A tryptophan sits on an exposed strand of our target, a peptidase C51 domain-containing protein from Cytophagales. The starting design, a 67-residue minibinder, lays a strand of its own alongside that one and brings a helix up against the tryptophan's ring. All structures here are predicted, and every shift in binding comes from a computational assessment of them, not from measurement.

Target sequence: MSALGNAVAQFAQTNMGSQVGDGECWTLAERALQSAGARTSTEIMGNVGLNDNYVWGTAITSANLEAGDIIQFRNYTFRFDSSDGSWRTESRPHHTAIVLSVDTSGTVEVYECNVNDSRNVQQNRLYLRTGAMSGGSVTVSGQMWFYRPQARPTT

Starting binder: RSATYTLVGRYPGPNVIVVRGWVSVAEADEPFTYTVRLDRPFTPEEVERVDREAEERAERILRRLLR

The predicted pose of the binder on its target:
């Protein structure tokens, strides 16, 4: 875990259960990067629109994810089918989350907000790929981009 | 702007599915809950239809909140 990634994750953890700014997912990630001394999406992109595919740092692959990395979502959906026949579907048509942890099965714990009727920072479980899981199975579709926070250059 | 939804389908009994949903866009949130009841157990095809109708409801709410 990088020092910047640790600082980004720590910001999110410190704010668990609270609203950061306007409660938007972009705001959580932007403020976490600011607090860490990392480049923000505004610094990287120049001008940031409401429906842009935001860039949060150095592009990486899902295989390299670690705590403090940032995921940008477009039409991401997972469906978890439990062995008892119940199911859970979650969609992130446009969204940003901060990685808390990743395991080898492709299960990702994230910090995010504006999910489940809440603008407060919360921890949720997402999935990187289709496959069998403990207690059921998951199907994943949509697009995800993965970013490592970048150090801000001196002037 | 963030746009998300969650859907959960559960069986309190073989003839009943309860659907809970949460749709969030920016500052707007819209939770919903409804029950689908039959006089017999659901077939697999009927379960798929319940799931599809739940997704359609969530998408309809999402589009309305994005306006």
């Amino acid at each position: 875990m990088s020092a910047l990634g640790n600082a980004v994750a720590q910001f999110a953890q410190t704010n668990m259960g609270s609203q950061v700014g306007d409660g938007e997912c972009w705001t959580l990630a932007e403020r976490a990067l600011q607090s860490a001394g990392a480049r923000t999406s505004t610094e990287i992109m120049g001008n940031v629109g409401l429906n842009d595919n935001y860039v949060w740092g150095t592009a990486i692959t899902s295989a390299n994810l670690e705590a403090g990395d940032i995921i940008q979502f477009r039409n991401y959906t997972f469906r978890f089918d439990s062995s008892d026949g119940s199911w859970r579907t979650e969609s992130r048509p446009h969204h940003t989350a901060i990685v808390l942890s990743v395991d080898t099965s492709g299960t990702v714990e994230v910090y995010e907000c504006n999910v489940n009727d809440s603008r407060n920072v919360q921890q949720n479980r997402l999935y990187l790929r289709t496959g069998a899981m403990s207690g059921g199975s998951v199907t994943v579709s949509g697009q995800m981009w993965f970013y490592r926070p970048q150090a801000r250059p001196t002037t | 702007r963030s746009a998300t939804y969650t859907l959960v389908g559960r069986y309190p009994g073989p003839n009943v599915i309860v659907v809970r949903g949460w749709v969030s866009v920016a500052e707007a949130d819209e939770p919903f809950t409804y029950t689908v009841r039959l006089d017999r157990p659901f077939t697999p095809e009927e379960v798929e239809r319940v799931d599809r109708e739940a997704e359609e409801r969530a998408e309809r709410i999402l589009r309305r909140l994005l306006r």

Each variant is made from the best design so far, the reference, and compared with it. Changes carry forward only when a variant becomes the new reference.

Here lysine in place of the binder's Arg1 keeps predicted binding steady. Lysine loses arginine's packing against target Leu50 and a hydrogen bond to target Tyr54, but its backbone still bonds to the target's Leu50 and His94. Those main-chain links may matter more than which long, positive side chain sits here.

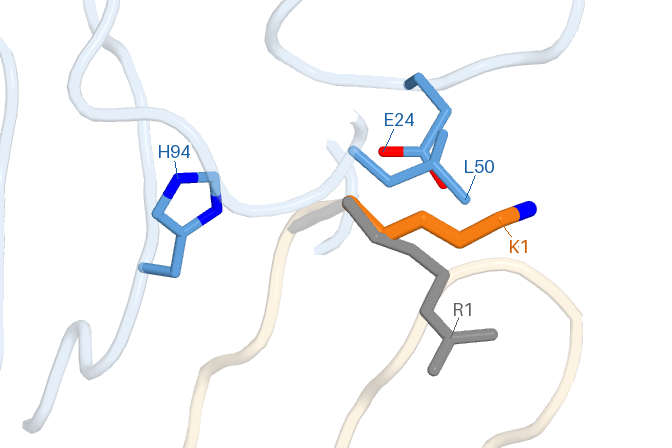
Lysine (orange) in place of binder Arg1 (gray), with target Glu24, Leu50 and His94 in blue. Here and below, any dashes link polar atoms that lie close in one sampled model; the discussion ignores those that don't recur across predictions.

The variant with serine in place of Tyr5 should bind about as well as the reference, according to the model. This position on the binder's first strand pairs its backbone with target Ser91. Serine keeps the pairing and gives up the ring's contact with that residue, suggesting that the ring adds little.

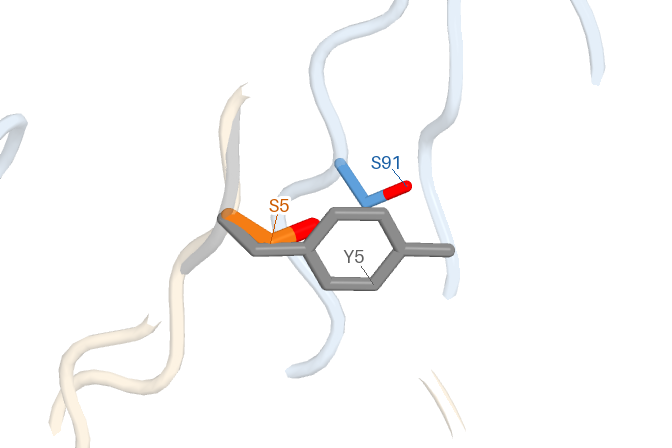
Serine in place of binder Tyr5, beside target Ser91.

In our computational screen, glycine in place of both Ala3 and Tyr11, with glutamate in place of Asp51, is predicted to weaken binding greatly. In the binder's loops, position 3 loses its backbone bond to target His94, and position 11 lets go of target Gly85. On the helix, glutamate retains the salt bridge to target Arg79 but not the hydrogen bond to the target's tryptophan, Trp87. Any of these losses could contribute.

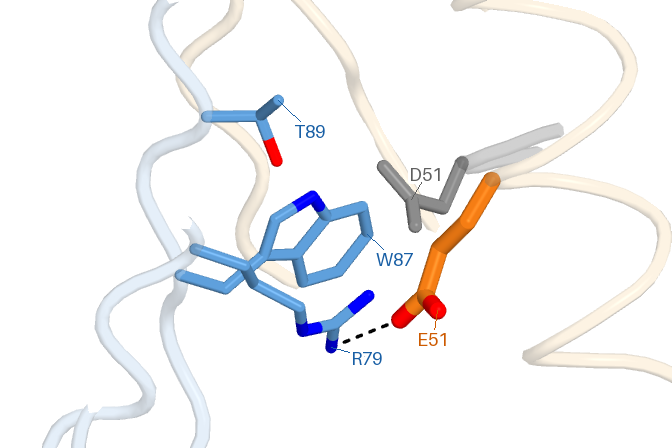
Glutamate in place of binder Asp51, with target Arg79, Trp87 and Thr89.

Put valine in place of Ala3, and predicted binding is preserved. The backbone bond to target His94 survives, and the branched side chain reaches target Pro93, while binder Leu62 loses touch with that proline. It looks like an even trade of nonpolar contacts.

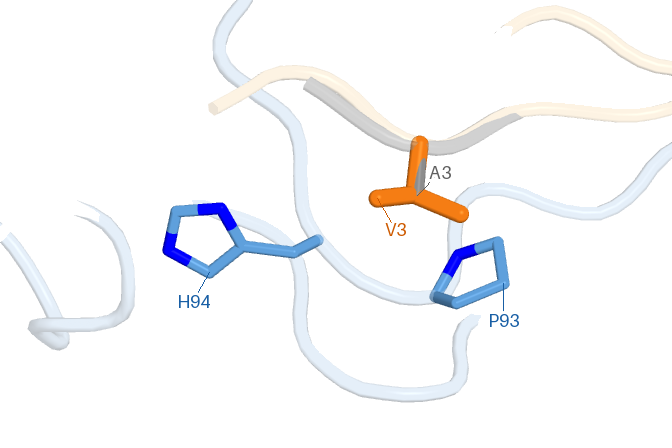
Valine in place of binder Ala3, next to target Pro93 and His94.

Here leucine in place of Thr6, with glutamine in place of Glu48, sharply lowers predicted binding. On the binder's strand, threonine rests against target Glu90 and hydrogen-bonds to target Asn116. Leucine touches the target's Arg88 and Glu90 but has no hydroxyl to make that bond. Binder Glu48 only grazes target Arg79 in this reference, so the strand change is the likelier cause, though neither is tested alone.

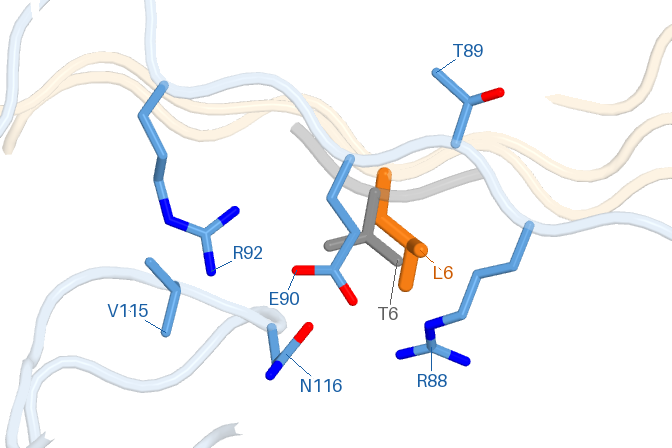
Leucine in place of binder Thr6, among target residues including Arg88, Glu90 and Asn116.

The variant with threonine in place of Tyr5 is expected to bind more tightly than the reference. Backbone pairing with target Ser91 remains, and the ring's packing gives way to additional hydrogen bonds with that serine. Threonine's short, branched side chain suits strands and holds a hydroxyl close to the neighboring chain, which may help in this setting. This becomes the reference.

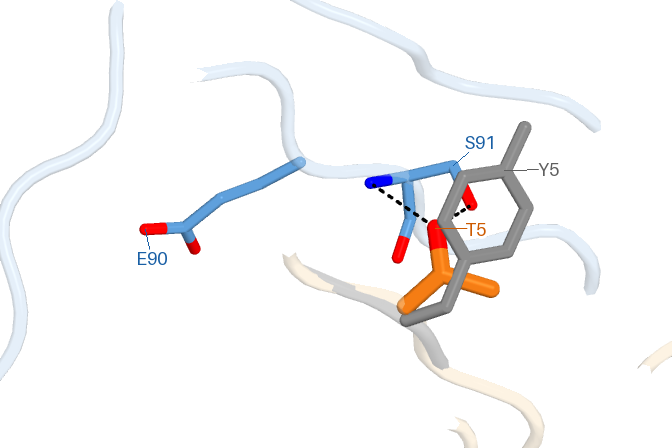
Threonine in place of binder Tyr5, with target Glu90 and Ser91.

Glycine in place of Ala3, now on its own, is predicted to weaken binding severely. Alanine lies against target Pro93 and bonds through its backbone to target His94, whereas glycine merely brushes the proline and loses the bond. Since valine keeps both contacts, a plausible reading is that glycine leaves this loop too flexible. That could also account for much of the earlier triple variant's loss.

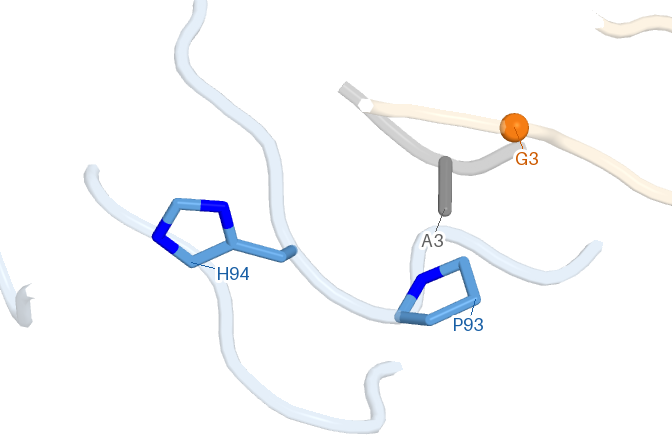
Glycine in place of binder Ala3, beside target Pro93 and His94.

With serine in place of Arg1 and alanine in place of Glu55, computed binding is much diminished. Unlike lysine, serine at the binder's tip loses the backbone bond to target Leu50 as well as the packing. Alanine on the helix removes a salt bridge to target Arg79. Two separate anchors go at once, so the cost cannot be assigned to either.

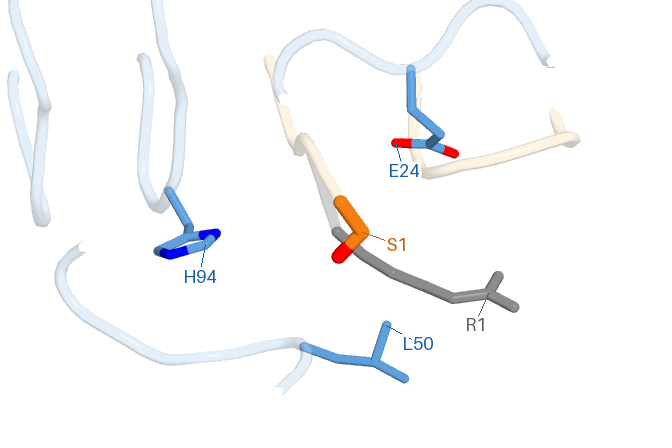
Serine in place of binder Arg1, with target Glu24, Leu50 and His94.

Here tryptophan in place of Thr4, histidine in place of Thr5 and isoleucine in place of Gly9 lower predicted binding drastically. The model cannot place the binder reliably, so there are no new contacts to read. In the reference, binder Thr4 nestles among the target's Arg92, His95 and Val115 and bonds to the backbone of its Asn114, while positions 5 and 9 pair with the target strand. The larger side chains may simply not fit.

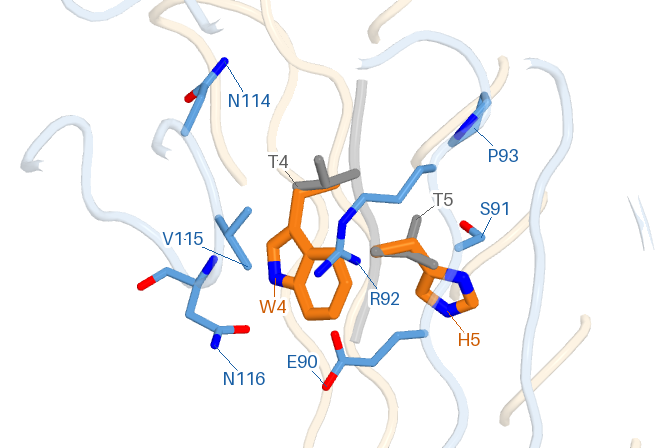
Tryptophan and histidine in place of binder Thr4 and Thr5, laid onto the reference pose near target Ser91, Arg92, Asn114 and Val115.

The variant with isoleucine in place of Leu7 and asparagine in place of Asp51 should, by the model's estimate, bind more tightly. Isoleucine, a good strand former, keeps the backbone pairing with target Thr89 and drops leucine's contact with target Trp87, which binder Ile17 now touches. Asparagine exchanges the salt bridge to target Arg79 for packing and still hydrogen-bonds to the tryptophan. Neither change can take sole credit, and both enter the reference.

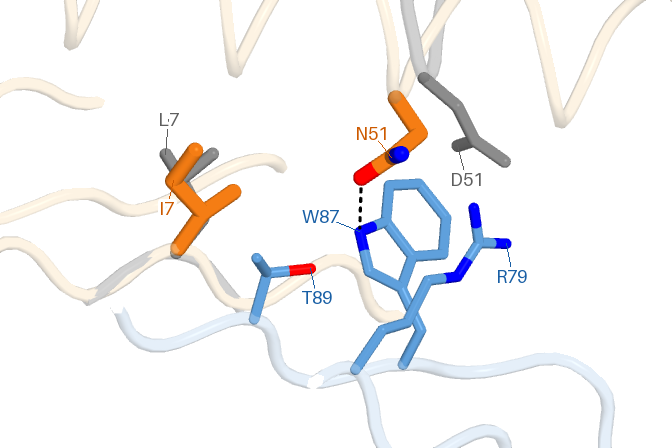
Asparagine in place of binder Asp51 and isoleucine in place of binder Leu7, with target Arg79, Trp87 and Thr89.

In our screen, alanine in place of Val8, tyrosine in place of Glu48 and glutamate in place of Asn51 are predicted to weaken binding. Alanine scarcely reaches target Arg88, which valine leans on, and tyrosine forfeits a salt bridge to target Arg79. The new glutamate makes its own bridge to that arginine but sits near the negative charge of target Asp81. Lost packing and repulsion may both play a part.

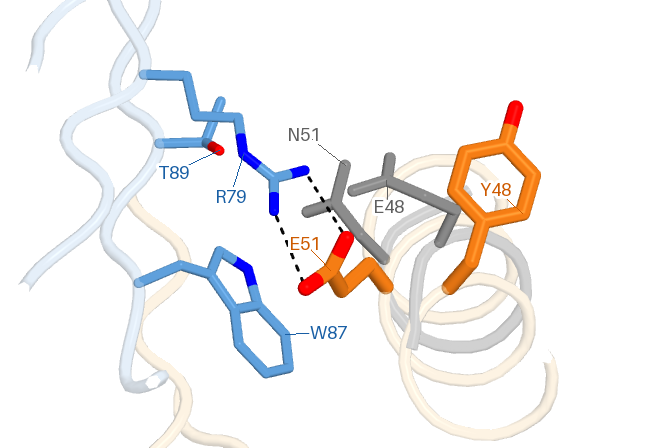
Glutamate in place of binder Asn51 and tyrosine in place of binder Glu48, with target Arg79, Trp87 and Thr89.

Put glutamate in place of Asp29 and serine in place of Asn51, and modelled binding is preserved. On the binder's third strand, glutamate stays close to the like charge of target Asp117 and loses the salt bridge to target Arg119. Serine hydrogen-bonds to target Arg79 and still touches target Trp87. The effects may be small, or they may cancel.

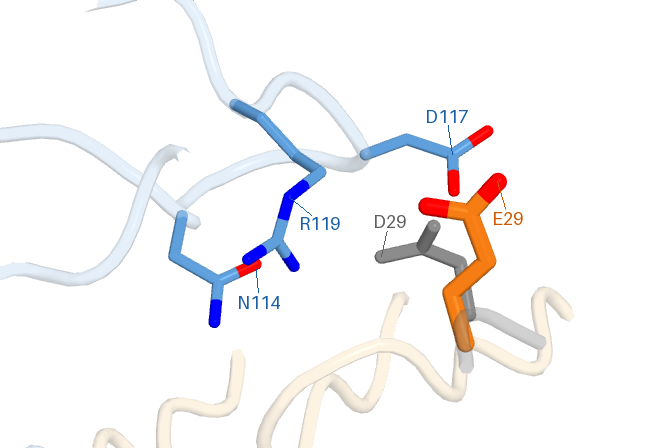
Glutamate in place of binder Asp29, near target Asn114, Asp117 and Arg119.

Here alanine in place of Asn51 raises predicted binding. It sheds asparagine's contact with target Arg79 and its hydrogen bond to target Trp87, leaving just a methyl group against the ring. Nearby, binder Glu55 gains a contact with target Thr89. Polar groups must give up water to enter an interface, and perhaps their bonds at this spot do not repay that cost. Alanine is carried forward.

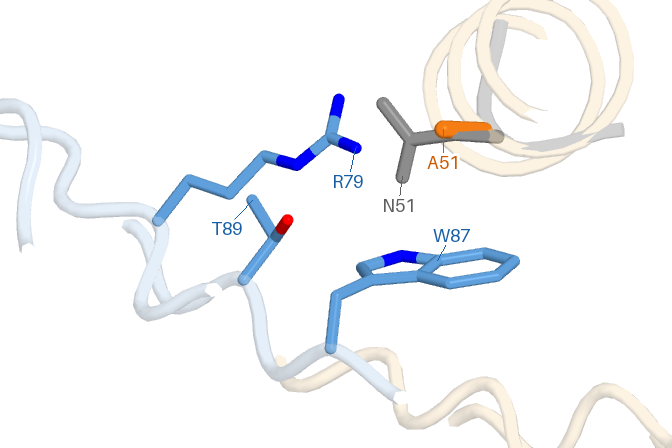
Alanine in place of binder Asn51, with target Arg79, Trp87 and Thr89.

The variant with leucine in place of Gly9 is expected to bind far less tightly than the reference. Glycine pairs its backbone with target Trp87, and with leucine the model finds no convincing arrangement of the complex. The earlier variant with isoleucine here fares the same way, suggesting that the end of this strand lacks room for a bulky side chain or needs glycine's backbone freedom.

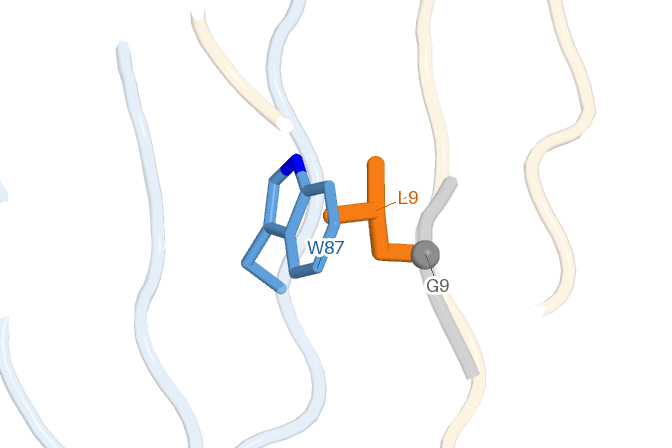
Leucine in place of binder Gly9, laid onto the reference pose beside target Trp87.

Asparagine in place of Ala3 is predicted to leave binding essentially unchanged. It keeps both the contact with target Pro93 and the backbone bond to target His94. As with valine, binder Leu62 loses its contact with the proline. Alanine, valine and asparagine all serve here, so having a side chain seems to count for more than its polarity.

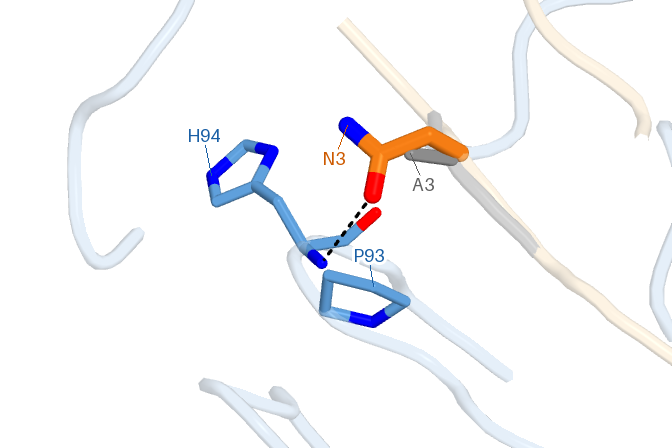
Asparagine in place of binder Ala3, next to target Pro93 and His94.

With tyrosine back in place of Thr5, computed binding is preserved. The ring again lies against target Ser91, replacing threonine's side-chain hydrogen bond, and binder Val25 gains backbone bonds to the target's Asn114 and Arg119. Threonine's earlier advantage therefore seems to depend on the rest of the design, in a way the contacts do not settle. The reference keeps threonine.

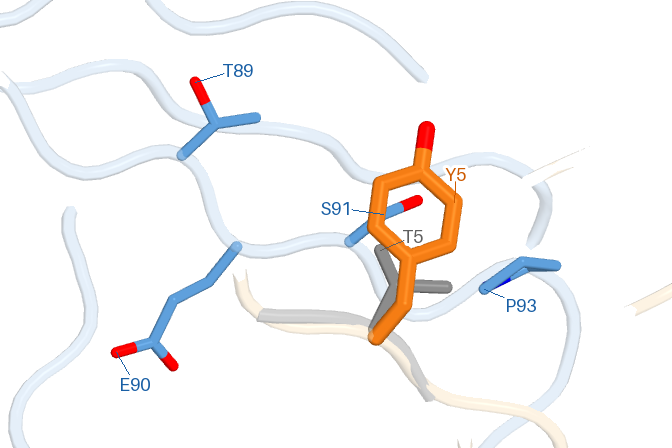
Tyrosine in place of binder Thr5, with target Thr89, Glu90, Ser91 and Pro93.

Here lysine in place of Tyr11, with isoleucine in place of both Val25 and Val47, raises predicted binding. Lysine stays against target Gly85 and makes a backbone hydrogen bond to target Ser86, which tyrosine only touches. On the binder's second strand, Ile25 gains a backbone bond to target Arg119, and on its helix, Ile47 offers target Trp87 a slightly larger nonpolar group. Their separate contributions are unknown, and all three join the reference.

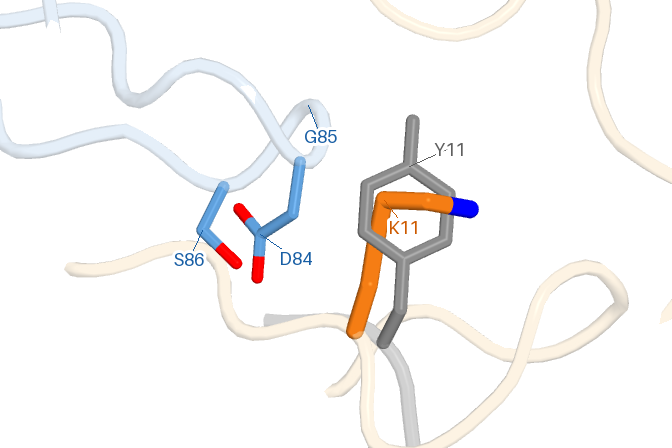
Lysine in place of binder Tyr11, near target Asp84, Gly85 and Ser86.

The variant with glycine in place of Ala26 is expected to bind as well as the reference. This loop position loses its contact with target Glu24, keeps its backbone bond to target Asn114 and adds one to target Arg119. In contrast to position 3, the backbone stays engaged without a side chain, which may be why glycine is tolerated.

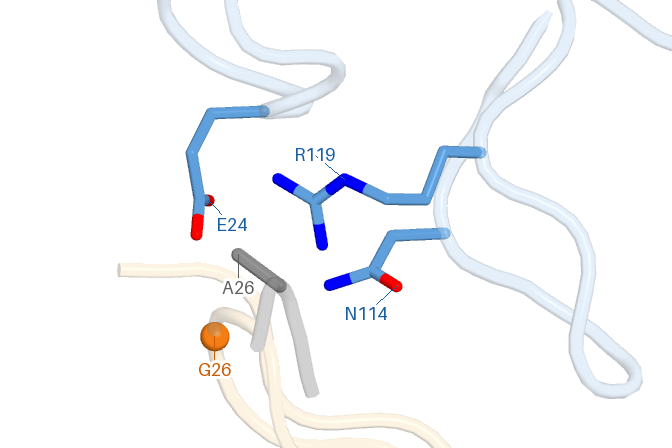
Glycine in place of binder Ala26, with target Glu24, Asn114 and Arg119.

In our screen, isoleucine in place of Ser2 is predicted to weaken binding greatly. Serine tucks against target Cys25, with hydrogen bonds from its hydroxyl to the target's His95 and Asn114 and from its backbone to the target's Glu24 and Asn114. Isoleucine makes only glancing contacts, and binder Arg1 loses its backbone bonds too. A bulky, nonpolar group probably cannot settle into this tight polar spot and dislodges the binder's tip.

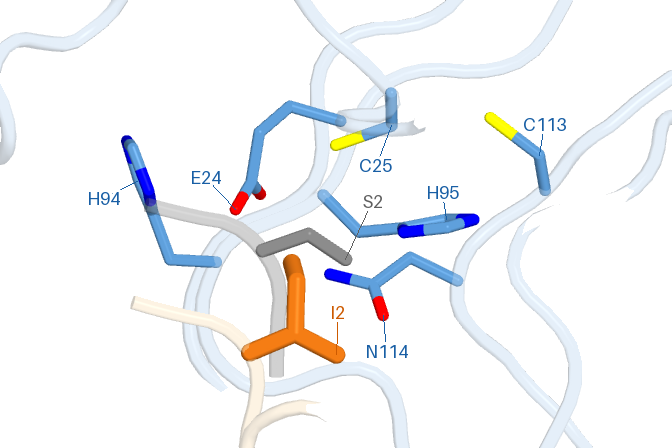
Isoleucine in place of binder Ser2, among target residues including Glu24, Cys25, His95 and Asn114.

The best design overall has threonine in place of Tyr5, isoleucine in place of Leu7, Val25 and Val47, lysine in place of Tyr11 and alanine in place of Asp51. It is predicted to bind far better than the start, with a confidently modelled interface.

Final binder: RSATTTIVGRKPGPNVIVVRGWVSIAEADEPFTYTVRLDRPFTPEEIERVAREAEERAERILRRLLR

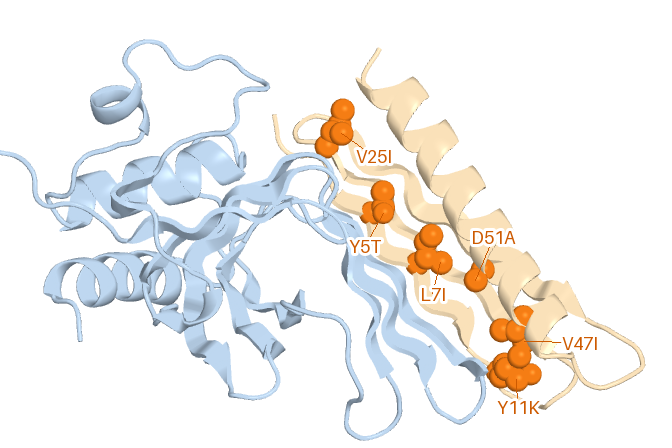
The final complex, with the target in pale blue, the binder in pale orange and side chains that differ from the start as orange spheres.

For this target, the predictions favor a binder whose backbone pairs at positions 1, 3, 5, 7 and 9 with the target's Leu50, His94, Ser91, Thr89 and Trp87. Along that stretch of the binder, the clearest preferences are for a small, hydrogen-bonding serine at 2, a modest side chain at 3 and glycine at 9. Position 1 accepts arginine or lysine, and position 5 is permissive, with threonine ahead in one setting. Threonines at 4 and 6, isoleucine at 7 and valine at 8 also look suitable, though that evidence comes from combined changes.

On the binder's helix, the predictions favor nonpolar side chains around target Trp87: alanine at 51, supported by Ile47 and Val50, with Glu48 nearby to pair with target Arg79. They argue most directly against glycine at binder position 3 and bulky nonpolar residues at 2 or 9. More tentatively, they also discourage large side chains at 4 and 6 and glutamate at 51.